Q: The target is DUF3794 domain-containing protein, from Clostridia bacterium.
Target sequence: MTEVMHHPKKPVKIVSPIEVGIGESQVLVVTEIPLRPSAQRIVDIIREVEVTSCKAISNKVIINGELRKIILYLPDCGAVGGAGNNNNNHRRPNHNKDGCDANLGCRVRSSDVKAACVNAPFAMFIEVDGAREGDICIIEEAKVEGAKEEERDIQNDGSFGALLEKTVVQVVAKVARQAQTPVRPEWP
Starting minibinder, the first reference: SIDVPLAQAEQLQEAIRQRIRAGARHPRQAHEKVAEIERYAQALRRGEITKRQMHEALRRIRLQALDL

Co-folded model of the target and the binder:
Amino acid sequence: MTEVMHHPKKPVKIVSPIEVGIGESQVLVVTEIPLRPSAQRIVDIIREVEVTSCKAISNKVIINGELRKIILYLPDCGAVGGAGNNNNNHRRPNHNKDGCDANLGCRVRSSDVKAACVNAPFAMFIEVDGAREGDICIIEEAKVEGAKEEERDIQNDGSFGALLEKTVVQVVAKVARQAQTPVRPEWP
Amino acid sequence: SIDVPLAQAEQLQEAIRQRIRAGARHPRQAHEKVAEIERYAQALRRGEITKRQMHEALRRIRLQALDL
Repeated sequence: MTEVMHHPKKPVKIVSPIEVGIGESQVLVVTEIPLRPSAQRIVDIIREVEVTSCKAISNKVIINGELRKIILYLPDCGAVGGAGNNNNNHRRPNHNKDGCDANLGCRVRSSDVKAACVNAPFAMFIEVDGAREGDICIIEEAKVEGAKEEERDIQNDGSFGALLEKTVVQVVAKVARQAQTPVRPEWP
Repeated sequence: SIDVPLAQAEQLQEAIRQRIRAGARHPRQAHEKVAEIERYAQALRRGEITKRQMHEALRRIRLQALDL
């Protein structure tokens, strides 16, 4: 005999985020980056995407961010290669262009690598149907989708004094709303 | 509303125009891309394409602009 009949529990309410929607967009970010000293070769380009603000408004999200571009490069080698006549000048080339030529196997020491860093601001709208002012904005993804570079400001020795860097940034944003959600404990 | 994809089109056109002013590698192709974006924008305004089709076109053109 069950003297205490435990009725199904009444629903309780929890405060939890509910998904309003998700959206994505892209932006092209173009920066001309001066390289001082001038570069013979790019070693690497590191790109870091940071979303600095995300604000939901009616049916969209406003994104502001920064794309940090870090150019690692080998500088102008400085010395003219010693292809000249050695009869009157016994100077040894210390920094000939063969040492900086990618096709000839340049020796790279970590102390020889220079860095140029730029922060490129960007902004975009992302469509999120159903979004409202005051909704929670969550960045699901912020990444580089594609990038290309172009050497600019070519010097007499073939080094370049600037890099035109072009990057497509992709941002995925989710919009959520705090809501009281009734839940009912389930019994087997 | 079509205001977001139209704003994105203007943003991309301006980025390409800035590239042309700075000495684009392929200036004819860059001018053609600006005109192509304008045709898509007009088609969107006239309801001839959907917002999804416009977003897909802009995505493609952004990647192609990397080569300008």
Structures and binding effects here are all calculated; none has been measured. The first candidate carries Leu66→Asp, near the end of the binder's third helix. How does it fare?

A: Predicted affinity falls sharply, and the reference stays as it is. In the reference, Leu66 packs against the target's Gly146, Ala147, Lys148, Lys166, Thr167 and Val168, while its backbone hydrogen-bonds to Lys166. With Asp66, the model no longer settles on a reliable placement. The likely cost is a charged side chain where a greasy one was packed, even with two target lysines nearby.

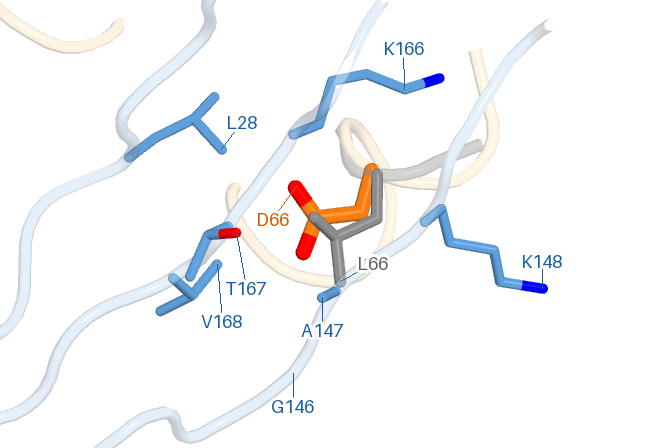
Leu66→Asp laid onto the earlier pose, with the old side chain gray, the new one orange and the target's Gly146, Lys148, Lys166 and Val168 among the residues in blue. Only one of the repeated predictions is pictured each time, with dashes for its possible hydrogen bonds; the discussion ignores those that don't recur across predictions.

Q: Next, Leu12→Phe + Leu68→Ala. Position 12 is in the first helix, and position 68 is the last residue of the chain.

A: This pair comes out far behind in the prediction, so neither substitution is kept. Leu12 packs on the target's Leu28, whereas Leu68 only grazes Lys166. The candidate has no dependable predicted pose. Phenylalanine may be too large for the space beside Leu28, but the two changes were made together and the blame can't be assigned.

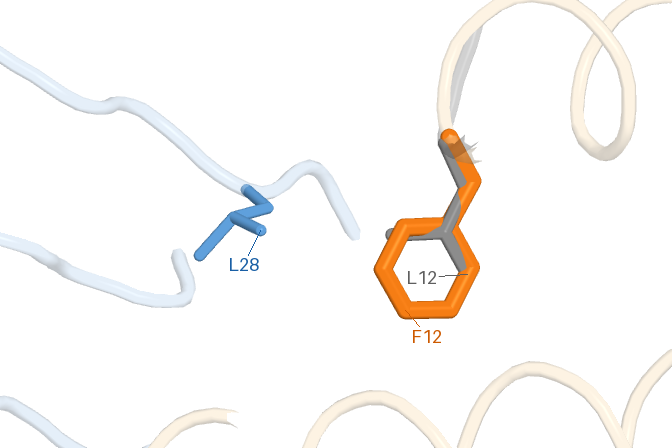
Leu12→Phe laid onto the earlier pose, beside the target's Leu28.

Q: What about Gln11→Val, one residue earlier in the first helix?

A: It is predicted to weaken binding greatly, and Gln11 stays. The glutamine side chain hydrogen-bonds to the backbone of the target's Ala123. Valine's side chain cannot form a hydrogen bond, which probably explains part of the loss. The model is also unsure where this candidate sits.

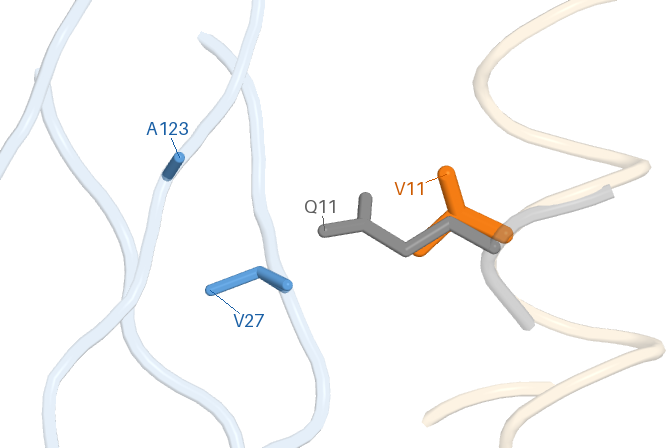
Gln11→Val, near the target's Val27 and Ala123.

Q: Gly23→Trp puts the largest side chain in place of the smallest, in the loop after the first helix.

A: Predicted binding is much reduced, and the reference keeps its glycine. Gly23 makes only slight contact with the target's Arg152, so little is lost there directly. The more likely problem is bulk: the model finds no trustworthy placement once tryptophan is present.

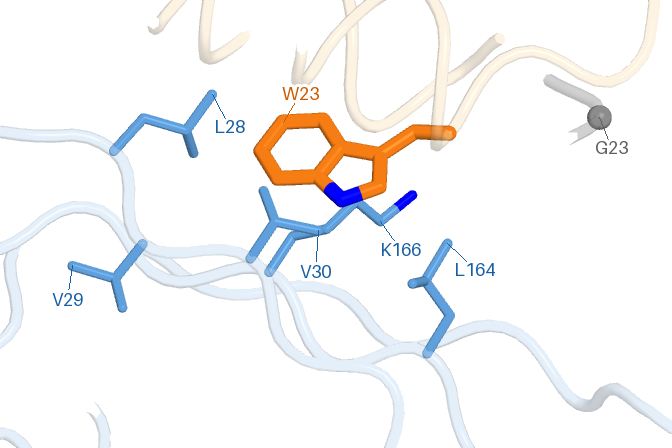
Gly23→Trp laid onto the earlier pose, with the target's Leu28, Val30, Leu164 and Lys166 among the residues drawn.

Q: In the third helix, Arg62→His.

A: The candidate falls far behind the reference, which is unchanged. Arg62 hydrogen-bonds to the backbone of the target's Gln26 and packs along Gln26, Val27 and Val168. Histidine is shorter and less reliably charged, so it probably can't cover the same stretch. Its predicted pose is not one to rely on.

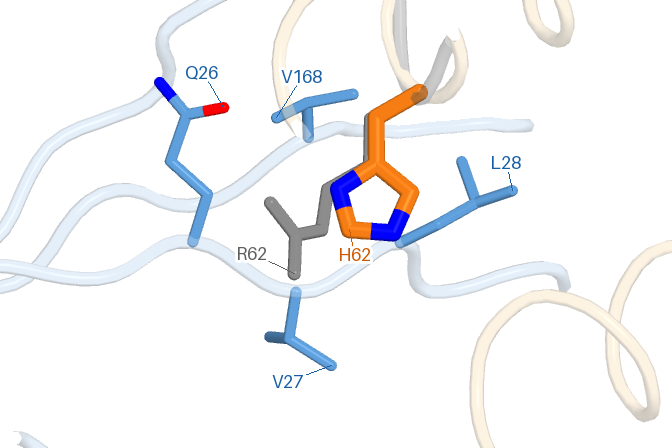
Arg62→His laid onto the earlier pose, across the target's Gln26, Val27, Leu28 and Val168.

Q: Now two neighbors in the loop after the first helix, Ala24→Ser + Arg25→Lys.

A: Predicted affinity rises, and both substitutions are carried forward. Position 24 has no steady contact with the target before or after. At position 25, arginine packs on the target's Glu150; lysine does too, and adds a salt bridge with it. That opposite-charge pairing may account for the gain, though the two changes were not tested apart.

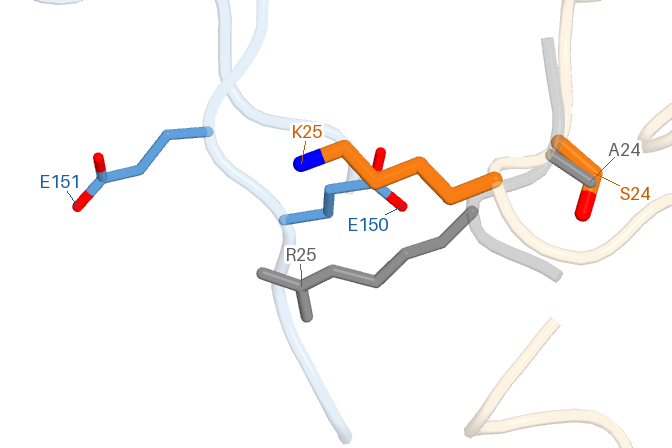
Ala24→Ser + Arg25→Lys, near the target's Glu150 and Glu151.

Q: With Ser24 and Lys25 in the reference, the next candidate is His55→Ser, in the third helix.

A: Predicted binding is essentially unchanged, and His55 stays. The histidine hydrogen-bonds to the target's Glu127, while Ser55 has no steady contact at all. That hydrogen bond therefore seems to contribute little.

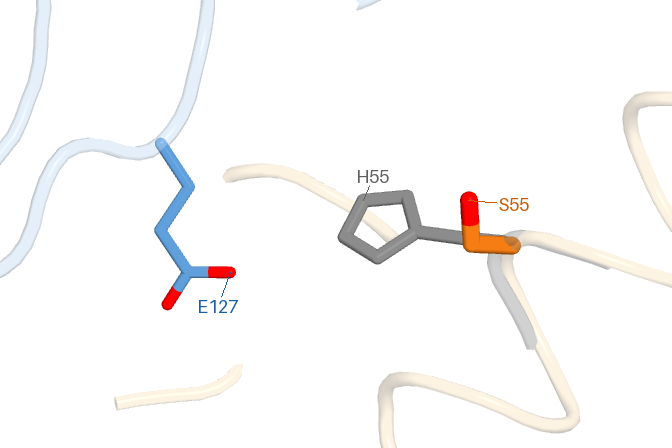
His55→Ser, facing the target's Glu127.

Q: Arg59→Phe, one turn further along the same helix?

A: This one is predicted to weaken binding severely, so the reference stands. Arg59 forms a salt bridge with the target's Glu24 and packs on Gln26. Phenylalanine has no charge to offer Glu24, a plausible reason for the drop. The model gives the variant no firm position on the target.

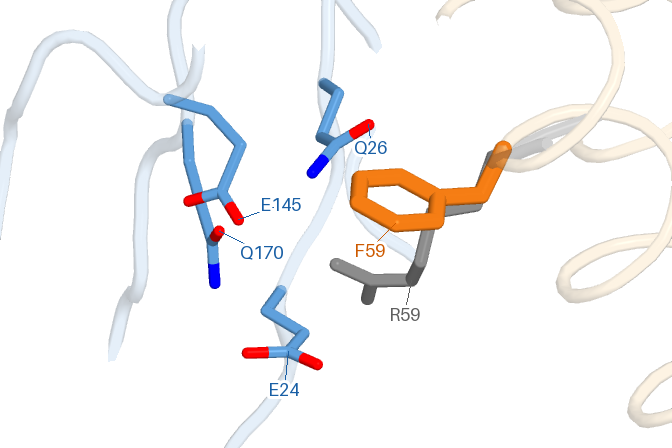
Arg59→Phe laid onto the earlier pose, near the target's Glu24, Gln26, Glu145 and Gln170.

Q: Then Leu12→Ile + Arg59→Asn, one substitution in each of the two helices.

A: Predicted affinity drops a long way, and neither is adopted. The reference has Leu12 against the target's Leu28, and Arg59 paired with Glu24 and resting on Gln26. Asparagine is shorter and uncharged, so that pairing would be lost, but this candidate can't show how much each change matters. Its pose is also unreliable.

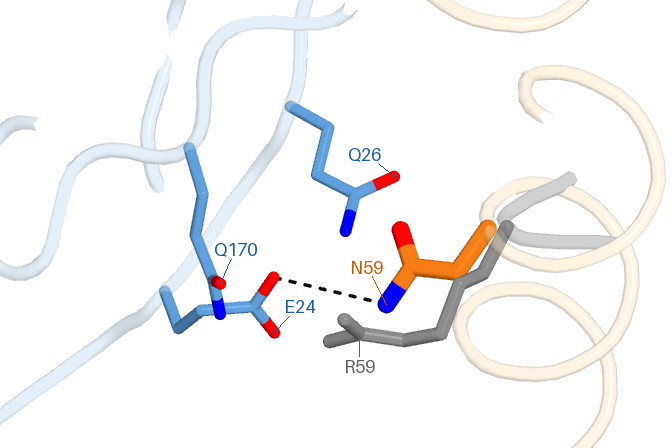
Arg59→Asn, near the target's Glu24, Gln26 and Gln170.

Q: Leu12→Phe + Ala15→Met enlarges two side chains in the first helix.

A: It comes out well behind in the prediction, and the reference does not change. Leu12 packs on the target's Leu28, and Ala15 lightly brushes the same residue. Adding bulk at both positions may overfill that area. The model can't place the result with confidence, and the pair doesn't reveal which change does the harm.

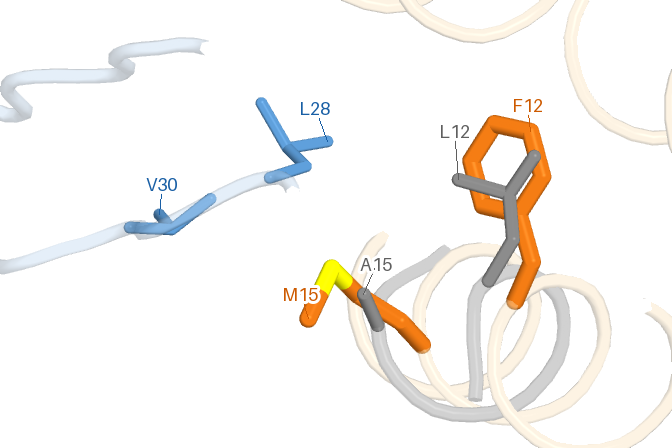
Leu12→Phe + Ala15→Met, near the target's Leu28 and Val30.

Q: Another larger side chain, this time in the third helix: Leu63→Phe.

A: The candidate comes out ahead in the prediction, and Phe63 joins the reference. Leu63 had only slight contact with the target's Glu145 and Val168; Phe63 packs on both. The larger aromatic ring probably covers more surface. Elsewhere, the binder's Arg19 loses a salt bridge with the target's Glu150, but also moves out of an unfavorable closeness to Lys166.

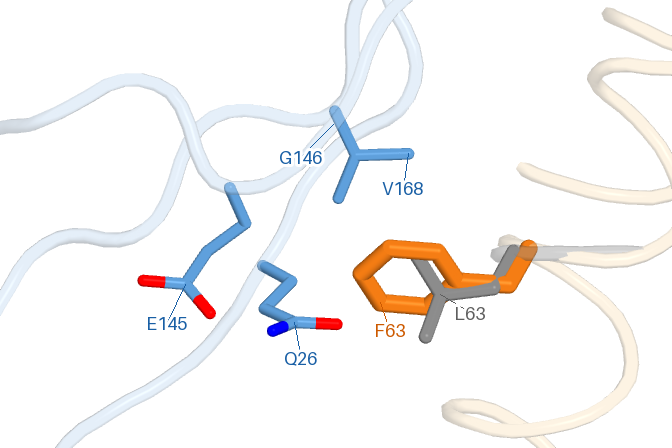
Leu63→Phe, with the target's Gln26, Glu145, Gly146 and Val168.

Q: Back to position 62 with Arg62→Trp.

A: Predicted binding is sharply reduced, and Arg62 remains. In the current reference it hydrogen-bonds to both the backbone and the side chain of the target's Gln26, and packs on Gln26, Val27, Leu28 and Val168. Tryptophan is large enough to pack but lacks arginine's charge and much of its hydrogen-bonding ability. No convincing pose emerges.

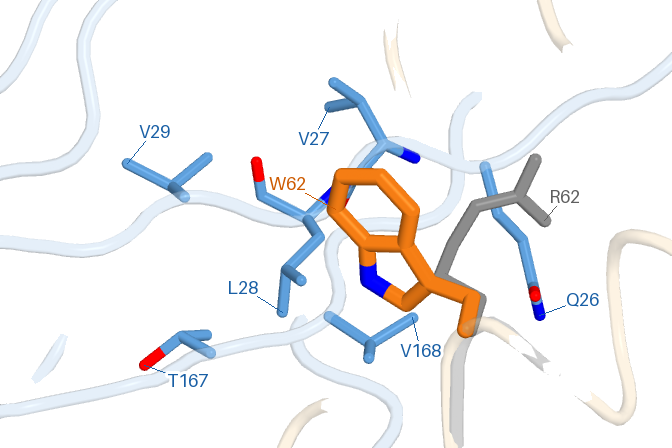
Arg62→Trp laid onto the earlier pose, with the target's Gln26, Val27, Leu28 and Val168 among the residues drawn.

Q: And Arg59→Tyr, an aromatic side chain with a hydroxyl group?

A: Predicted affinity again falls heavily, leaving the reference intact. Arg59 now forms its salt bridge with the target's Glu145 while still packing on Gln26. Tyrosine can hydrogen-bond but can't supply the positive charge, which may be what counts beside these acids. The variant's placement is uncertain.

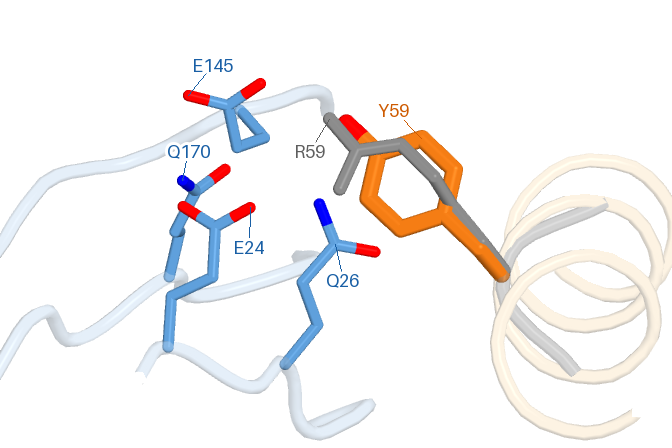
Arg59→Tyr laid onto the earlier pose, near the target's Glu24, Gln26, Glu145 and Gln170.

Q: Leu12→Ile, now as a single substitution.

A: On its own it is predicted to weaken binding greatly, so Leu12 stays. Ile12 loses steady contact with the target's Leu28. The binder's Ala7 also comes away from Phe125, and Arg62 from Leu28. Arg19 regains its salt bridge with Glu150, but ends up near the like-charged Lys166. Since isoleucine is just as greasy as leucine, side-chain shape probably matters here.

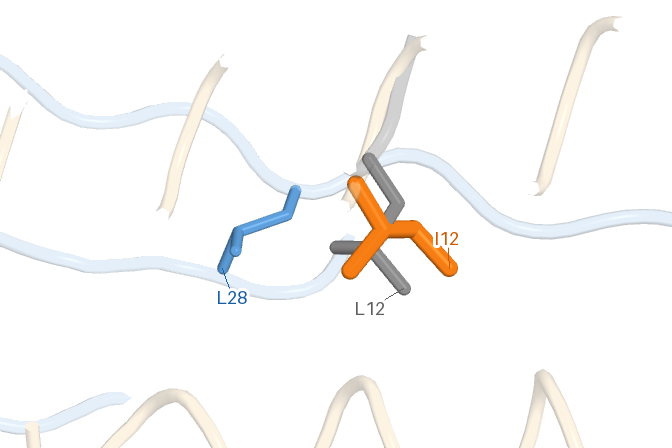
Leu12→Ile, beside the target's Leu28.

Q: Ala65→Leu, in the third helix.

A: The candidate lands far behind the reference, and Ala65 is retained. Alanine only grazes the target's Leu28 and Lys166, whereas Leu65 packs on Leu28. Against that gain, the binder's Arg62 loses its packing on Leu28 and Val168, and Asp67 loses its packing on Lys148. The extra bulk probably displaces better contacts.

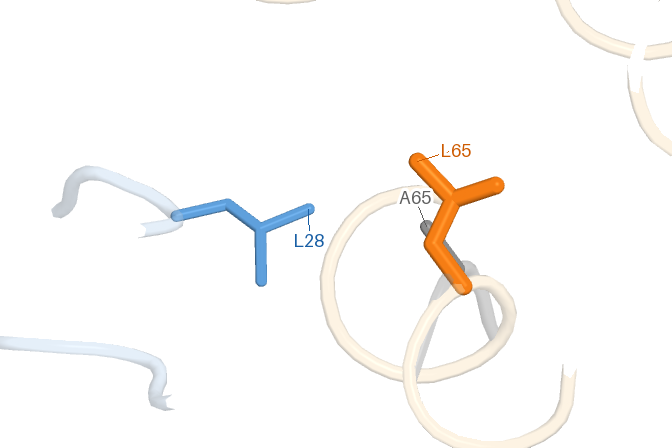
Ala65→Leu, against the target's Leu28.

Q: Position 55 again, with His55→Lys.

A: This substitution is predicted to strengthen binding, and Lys55 enters the reference. Histidine's hydrogen bond to the target's Glu127 gives way to one from lysine to the backbone of Glu24. Arg62 loses its hydrogen bond to the backbone of Gln26. A longer, positively charged side chain plausibly suits a spot with two acids close by.

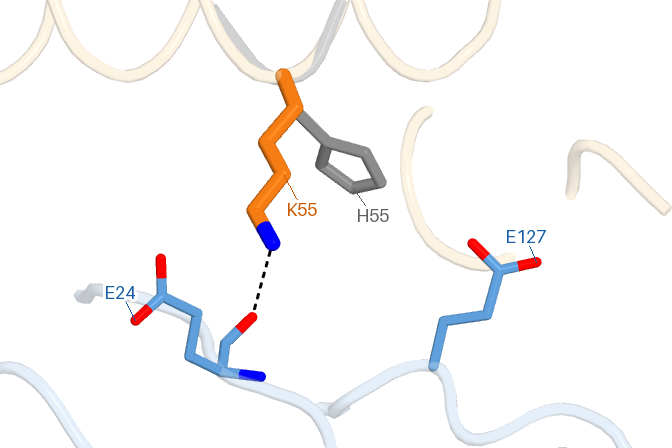
His55→Lys, between the target's Glu24 and Glu127.

Q: Leu12→Val + Arg62→Leu, a trimmed side chain in one helix and a charge removed in the other.

A: Predicted binding is much poorer, and both original residues stay. Leu12 packs on the target's Leu28; Arg62 hydrogen-bonds to Gln26 and packs on Gln26, Val27, Leu28 and Val168. Valine is smaller, and leucine has neither charge nor hydrogen-bonding ability. Either could hurt, and the combination can't separate them. The pose is not dependable.

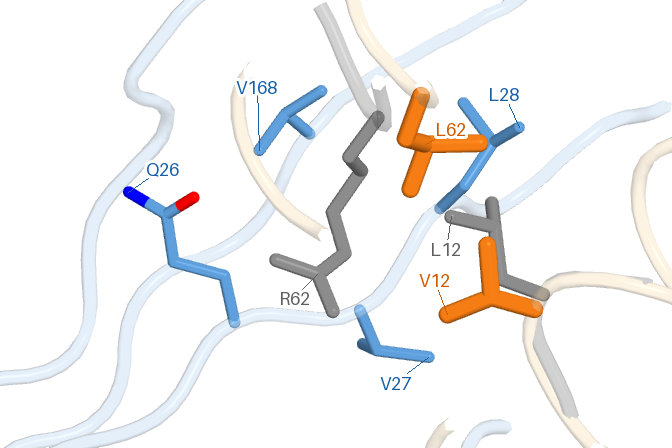
Leu12→Val + Arg62→Leu laid onto the earlier pose, with the target's Gln26, Val27, Leu28 and Val168.

Q: Arg19→Met, toward the end of the first helix.

A: Predicted affinity rises, and Met19 is carried forward. Arg19 packs on the target's Leu164 but sits near the like-charged Arg152. Met19 packs on Val30 and Lys166 instead. Around it, the binder's Gln11 gains packing on Val27, Ala15 on Leu28 and Ala22 on Leu164, while Lys25 loses its salt bridge with Glu150 and Asp67 its packing on Lys148. Swapping a repelled charge for a greasy side chain probably helps.

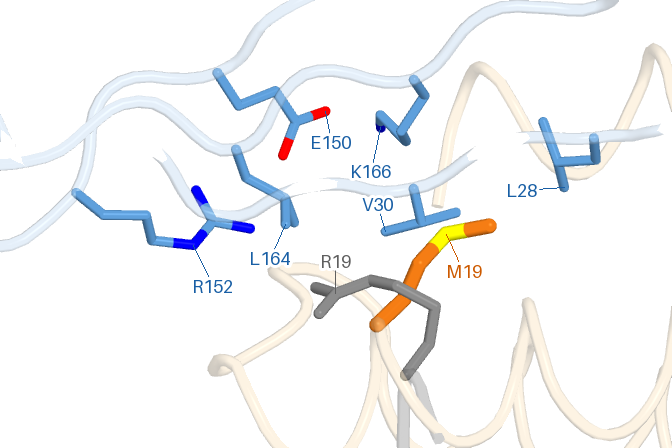
Arg19→Met, with the target's Val30, Glu150, Arg152, Leu164 and Lys166 among the residues drawn.

Q: Which design is best overall?

A: It is this last candidate, which combines Arg19→Met, Ala24→Ser, Arg25→Lys, His55→Lys and Leu63→Phe. Its predicted affinity is far above that of the starting design, and its modelled interface is confident.
Final sequence: SIDVPLAQAEQLQEAIRQMIRAGSKHPRQAHEKVAEIERYAQALRRGEITKRQMKEALRRIRFQALDL

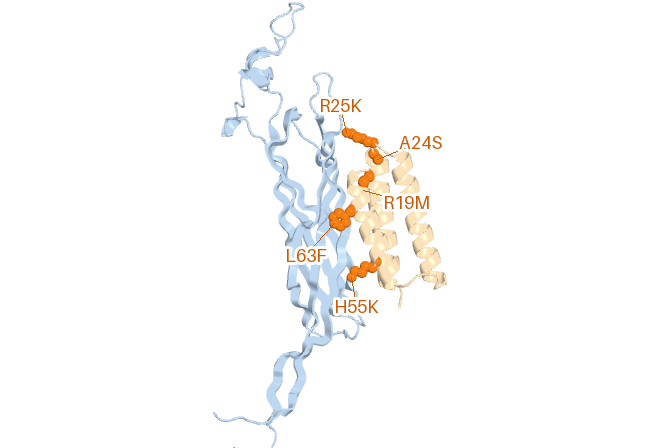
The whole final complex, with the target in pale blue, the binder in pale orange and the side chains that differ from the start as orange spheres.

Q: What does this target want from a binder?

A: The predictions favor two helices laid on the target's strands, with greasy contacts backed by well-placed polar ones. In the first helix, position 12 favors leucine against the target's Leu28: isoleucine alone does badly, while phenylalanine and valine were tried only in combinations. Position 11 favors glutamine, which reaches the backbone of Ala123. Position 19 favors methionine over arginine, near Val30 and Lys166.

In the third helix, position 66 favors a greasy leucine over a charged aspartate, and position 63 a broad phenylalanine against Glu145 and Val168. Position 62 favors arginine, which spans Gln26 to Leu28 and Val168; histidine and tryptophan each fail alone, and leucine fails alongside a second change. Position 55 favors lysine, which in the final model also forms a salt bridge with Glu24. Arginine at 59 outranks phenylalanine and tyrosine, but it has no listed contact in the final model, so its role there is unclear.

The predictions advise against bulk at positions 23 and 65, and against giving up arginine at 62. The Ser24 and Lys25 pair is favored only as a pair, and Lys25 ends up near the like-charged Arg152, without its earlier salt bridge. More contact is not always better, either: Leu65 gains packing of its own and still loses overall.